An arginine projects from a loop of the target, an Rrf2 family transcriptional regulator from Candidatus Marinimicrobia, toward both the heavy and light chains of an antibody Fv. Beside it lie strands bearing nonpolar side chains and a helical stretch rich in positive charge. The structures and binding effects described here are all computed, and none is measured.

Target: MIQVTKAGEYGLRALAYLVNQGPGVKVSIAEISQARQIPEPYLRKLLKPLIQKGILVSIRGVAGGVMVGRPLEEITFLEVIEALEGPINLNTCLVHNETCQFIGDCGMHPVWIEAQEAMFKILGGKTLNALLDPH

Starting binder: VH: EVQLVESGGGLVQPGGSLRLSCAASGYTLGTYYINWVRQAPGKGLEWVGDILYYFGTTNYNQNFKDRFTISRDKSKNTAYLQMNSLRAEDTAVYYCARRLYPGSPASGFAYWGQGTLVTVSS VL: DIQMTQSPSSLSASVGDRVTITCRASESVSDLLDDYLNWFQQKPGKAPKLLIYSADNLQSGVPSRFSGSGSGTDFTLTISSLQPEDFATYYCHQSYSVTEAFGQGTKVEIK

Folding the sequences together gives this model.
């Protein structure tokens, strides 16, 4: 079964908190940790790929923290999930074709491609605006 | 391929002004900190200032207080260094530089332009 | 502002020598996210080249004879076996403060 890992789930929870603080609002690691019940060492590990990809920006100084790095409408769920989980593949044959002895003659390979493209279309079409609380 | 290209250097008289440009190609400047660093002939590196490109937030070396301004034009994928009230000691090669990771000020300057020479003399 | 002091200002060494350069910050350049200390190599007429970022991370394409260590206020760049192409000037750089700074540089010369 395909599912988001613990890292992805906690990363999305932390990001949802940040998103709801507003654009350009800096939030400390301690505040996110307390608000979302994520231990600070683990939270730092989760945030690092988001910072490296520019989804978040790390703000320097004694009262350092993070903020959302781009407009919410420009950040897709797909890029967030891939930053947290790595590349998404529905089947190993979509990663390394040589792992399937039937590649090239496999009727299922095209079906997996189509399914994965459909998933990428949905996740790539949804942005972090979806994480905003209704007001 | 990632490239930064500085332009706008040249000879200027004391008290004059110049605007340097840092144009990026091969990527968008996005959420990168774009930095200006200078080096006077025979001297060490001196950090001039930065801009968080998307938000336009700037920081400056206090030695350039009120004389230098960093800005950007998002439509041109370009950052600028406006230098006013130039003095002989501002003679230097001016580099723009980009960090390795977009959102991380702890990642060092992995990408540098070729530099543009500014000469301030009568 | 955070003052960055490199030691020594210059040194003479032979090919094969182990070289150590230190960088001291006037206050901590580390927080819970990172160590904001970077090392650069510069040869005459060239732009600086990033060697080490975040105190101890080797930049892509940099030989493994280069290493960085330290945290807080005291940092070290080590070249385990000096090569002819390593004769250059080395700079530390702090990016912790919103007003960043370089050390004064360390010139490594052939003996």

Numbering is sequential along each chain, and binder residues are marked heavy or light. Initially the arginine, target R60, forms salt bridges with heavy D50 and light E100. CDR-H2 covers the strands, CDR-H3 hydrogen-bonds to the target backbone, and CDR-L1 meets target R44 and K48.

In round 1, light Y96L probably leaves the binder holding the target more tightly, and this predicted gain makes it the running best. Leucine, like tyrosine, only grazes target R60. The benefit may come through its neighbours: light S97 gains a backbone hydrogen bond to the arginine, and light E100 settles against it.

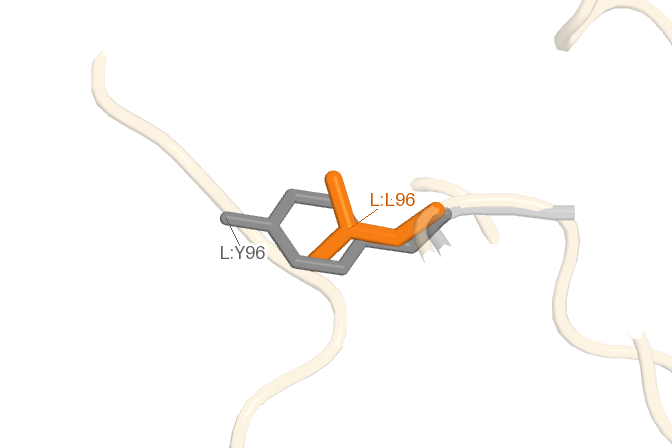
Light Y96L, with the old binder laid onto the new pose, the old side chain gray and the new orange; target residues, elsewhere blue, are too distant to be drawn. Dashes in these pictures mark polar contacts in a single prediction; a bond that most other predictions lack is treated as absent in the text.

The heavy S104E variant of round 2 is predicted to bind far worse and is dropped. The serine lies at the edge of contact with target I51, and with glutamate no reliable pose emerges. A longer, charged side chain may fit poorly beside that nonpolar residue.

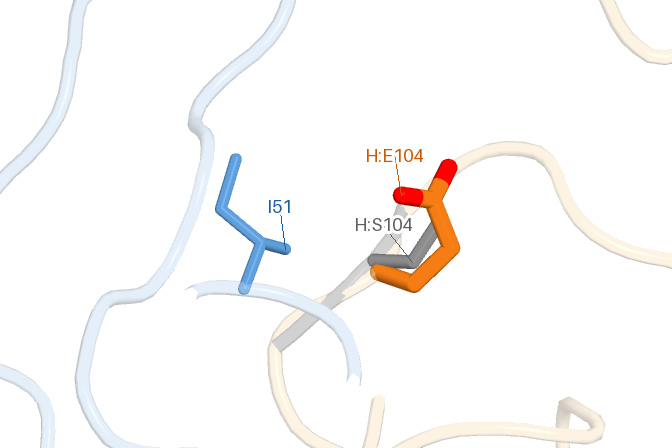
Heavy S104E beside target I51.

In round 3, it would seem that heavy L29F/F55Y/T57I leaves predicted affinity higher, and all three edits are carried forward. Heavy Y55 keeps the ring's contacts with target V57 and M67, exchanges G69 for G24, and hydrogen-bonds to the V68 backbone, presumably through its new hydroxyl. Heavy I57 reaches target I59, where threonine had no lasting contact, while heavy position 29 stays off the interface. The hydrogen bond and the nonpolar contact are both plausible contributors, but neither is isolated.

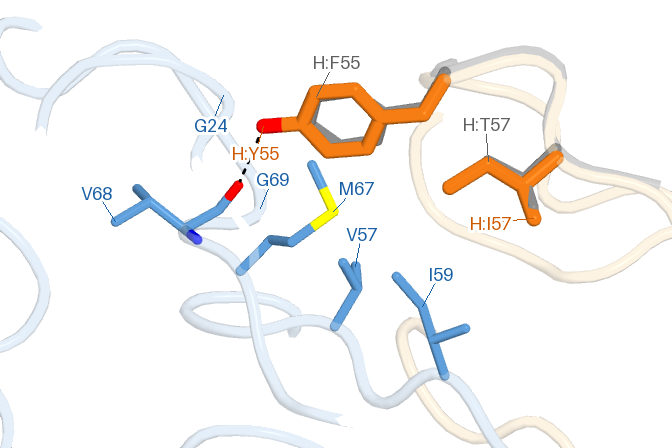
Heavy F55Y/T57I with target G24, V57, I59, M67, V68 and G69.

Carrying heavy A106P in round 4, the binder is greatly impaired in modelled binding, so the running best stands. Alanine only brushes target R60, yet the variant cannot be placed with confidence. Proline restricts the backbone and removes an amide hydrogen, which may distort CDR-H3.

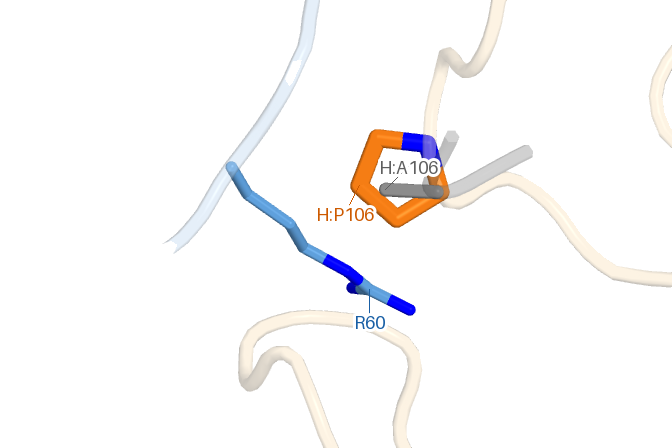
Heavy A106P, laid onto the earlier pose, with target R60.

For light L96F in round 5, computed binding is about steady, and leucine stays. The backbone hydrogen bond to target R60 that this position acquired in round 3 disappears at little apparent cost. Since phenylalanine is tolerated, ring bulk alone is unlikely to explain the earlier preference for leucine over tyrosine.

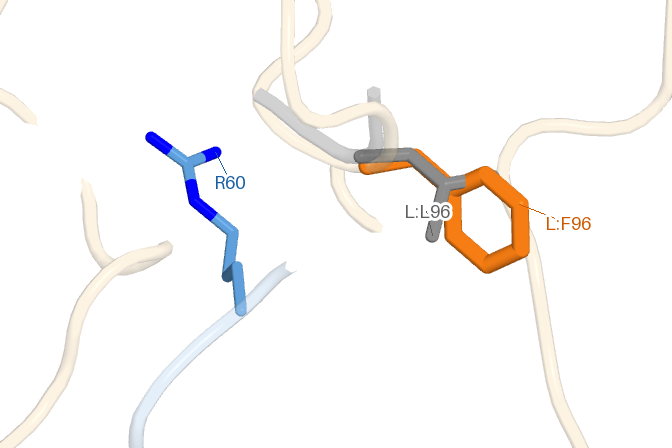
Light L96F with target R60.

Round 6 combines heavy Y33N/L52F/Y101H with light E100G, which is expected to leave the binder attached far less tightly; the set is discarded. Heavy N33 loses the hydrogen bond to the target S58 backbone, and light G100 has no charge to offer R60. Heavy F52 keeps target V57 but loses I59, heavy H101 still meets Q52, and the pose shifts. The missing polar bonds are likely causes, although the edits cannot be separated.

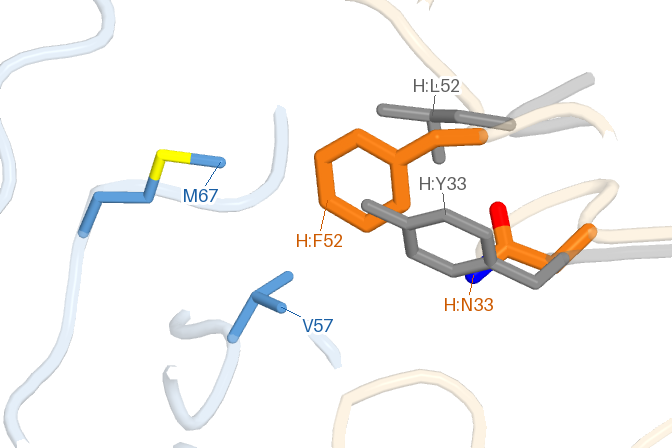
Heavy Y33N/L52F with target V57 and M67, the old binder laid onto the new pose.

The round 7 variant, heavy Y55H/S104R with light L33I, binds far worse in prediction and is set aside. It alters the tyrosine on the target's strands, the serine near I51 and the leucine against R44 and K45. Without a trustworthy pose the cause is uncertain, though a long, charged residue at heavy 104 recalls round 2.

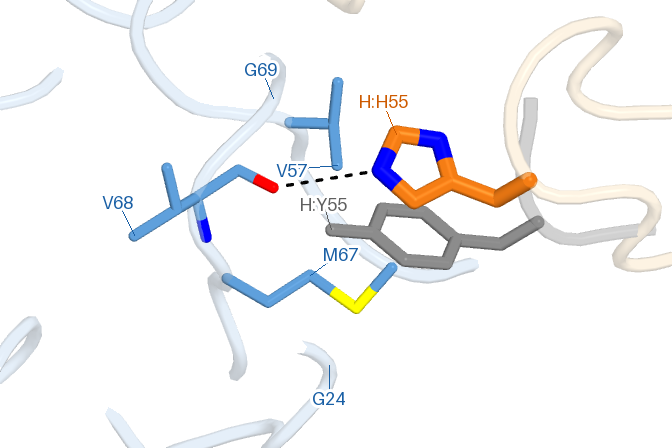
Heavy Y55H with target G24, V57, M67, V68 and G69.

In round 8, heavy Y33P/Y101V with light L96V would seem to leave computed affinity much lower, and the running best is unchanged. Heavy V101 still touches target Q52, but heavy P33 loses the hydrogen bond to S58. Light V96 and the unedited heavy P105 also lose their backbone bonds to R60, suggesting a wider loosening around the arginine.

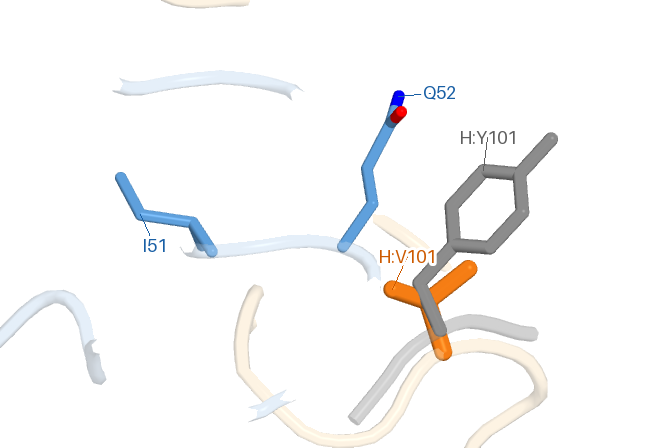
Heavy Y101V with target I51 and Q52.

Carrying heavy Y33R/A106S and light V98Y in round 9, the binder is severely impaired in predicted binding, and the edits are dropped. No dependable pose results. Arginine replaces the partner of target S58 and could repel R60, while tyrosine may crowd the place where light V98 rests on R60. Both explanations are conjecture.

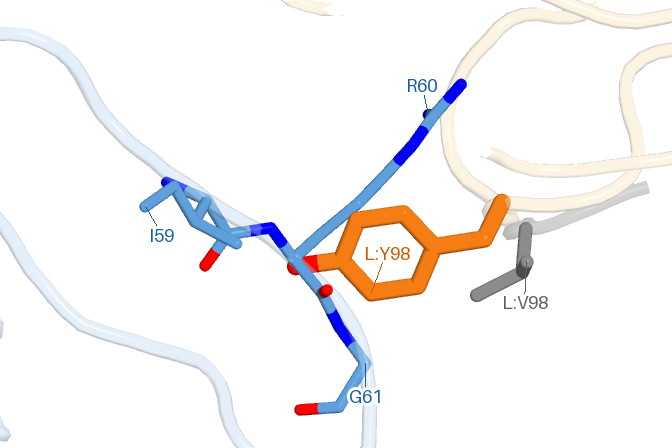
Light V98Y, laid onto the earlier pose, with target I59, R60 and G61.

For heavy P105F in round 10, modelled binding is lower, so proline remains. The phenyl ring adds target I59 to the contacts with S58 and R60, but R60 loses its hydrogen bonds to the backbone at heavy 105, light S95 and light L96. The extra packing apparently fails to repay that loss.

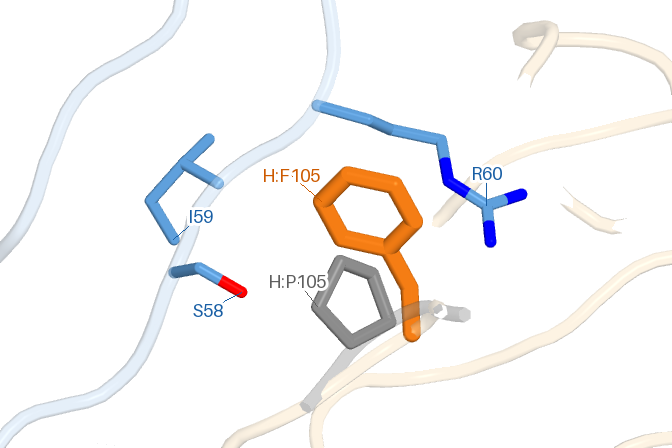
Heavy P105F with target S58, I59 and R60.

In round 11, heavy Y54V is predicted to leave the binder gripping more tightly, and it joins the running best. Tyrosine skims target G69 and P71, and valine skims V57 and G69. These marginal contacts do not explain the gain.

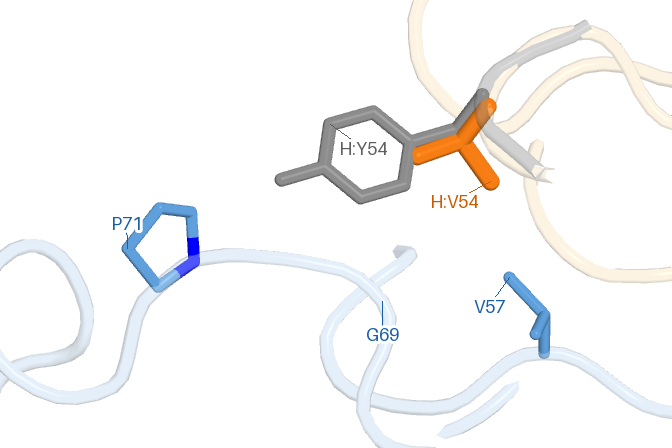
Heavy Y54V with target V57, G69 and P71.

The round 12 variant, heavy D50S/P102Y with light S97A, is expected to bind far worse and is not kept. Its placement is uncertain. The edits remove an acid near target R60, a proline fitted against Q52, K53 and G54, and a serine whose backbone bonds to R60. Either lost charge or altered loop shape could be responsible.

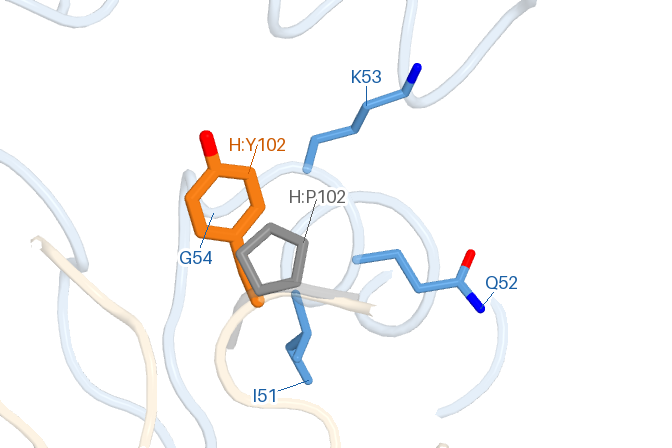
Heavy P102Y with target I51, Q52, K53 and G54.

In round 13, it would seem that heavy Y33W/P105A with light T99P/E100D leaves modelled affinity higher, giving a new running best. Heavy W33 preserves the hydrogen bond to the target S58 backbone and adds packing against I59. Heavy A105, which has the amide hydrogen that proline lacks, bonds through its backbone to S58 as well as R60, and heavy G103 gains bonds to I51 and S58. Light D100 retains the salt bridge to R60, while light P99 makes no lasting contact. Together these changes appear to outweigh the backbone bonds to R60 lost by light L96 and S97, though no single edit can claim the credit.

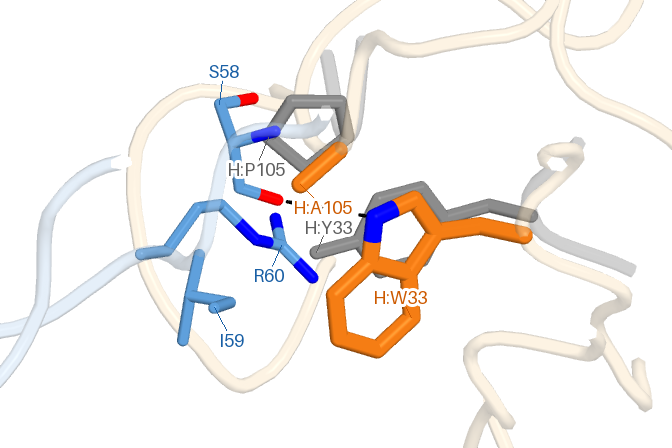
Heavy Y33W/P105A with target S58, I59 and R60.

Carrying light D100Q in round 14, the binder is strongly impaired in computed binding, and aspartate stays. Neutral glutamine still lies against target R60 but cannot form the salt bridge, and the bridge from heavy D50 vanishes too. This lone edit is the clearest sign that the arginine needs a negative charge here.

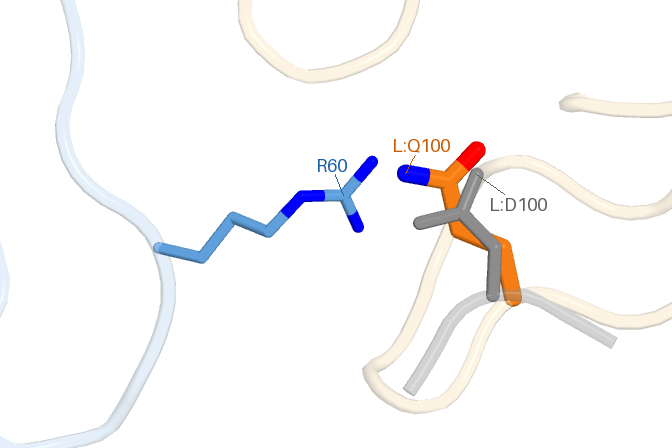
Light D100Q with target R60.

For heavy D50T/V54L/S104G with light S95K in round 15, predicted binding is far lower, and the running best holds. No credible pose is found. Removing an acid paired with target R60 while placing a lysine nearby probably makes the arginine's surroundings too positive, and glycine may also slacken CDR-H3.

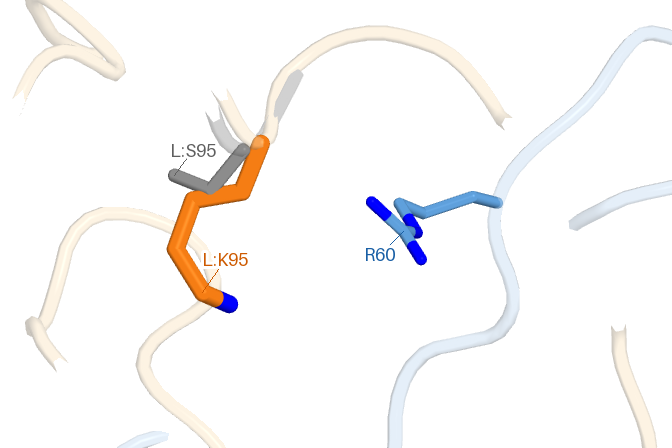
Light S95K, laid onto the earlier pose, with target R60.

The best design overall is that of round 13, carrying heavy L29F/Y33W/Y54V/F55Y/T57I/P105A and light Y96L/T99P/E100D. Its interface is confidently modelled, and it is predicted to bind far better than the starting binder.

Final binder: VH: EVQLVESGGGLVQPGGSLRLSCAASGYTFGTYWINWVRQAPGKGLEWVGDILYVYGITNYNQNFKDRFTISRDKSKNTAYLQMNSLRAEDTAVYYCARRLYPGSAASGFAYWGQGTLVTVSS VL: DIQMTQSPSSLSASVGDRVTITCRASESVSDLLDDYLNWFQQKPGKAPKLLIYSADNLQSGVPSRFSGSGSGTDFTLTISSLQPEDFATYYCHQSLSVPDAFGQGTKVEIK

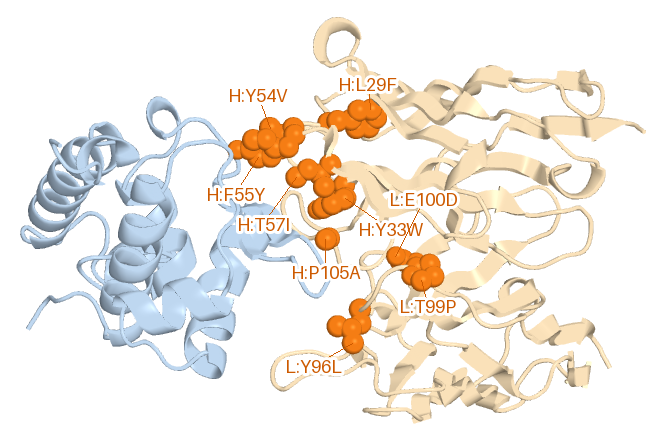
The whole final complex, target pale blue and binder pale orange, with side chains that differ from the start as orange spheres.

The predictions favor a binder that surrounds target R60 with acids at light 100 and probably heavy 50, supported by backbone hydrogen bonds from light S95 and heavy A105. Along the strands they favor aromatic hydrogen-bond donors at heavy 33 and 55 and aliphatic side chains at heavy 52 and 57, although this evidence comes from grouped edits. Valine at heavy 54 and leucine at light 96 are each preferred to tyrosine. On the helical side, the favored design retains heavy P102 against target Q52 and K53, light L33 against R44 and K45, and light D34 paired with K48. The changes to avoid are loss of negative charge around R60, a long charged residue at heavy 104, a bulky ring at heavy 105 and proline at heavy 106.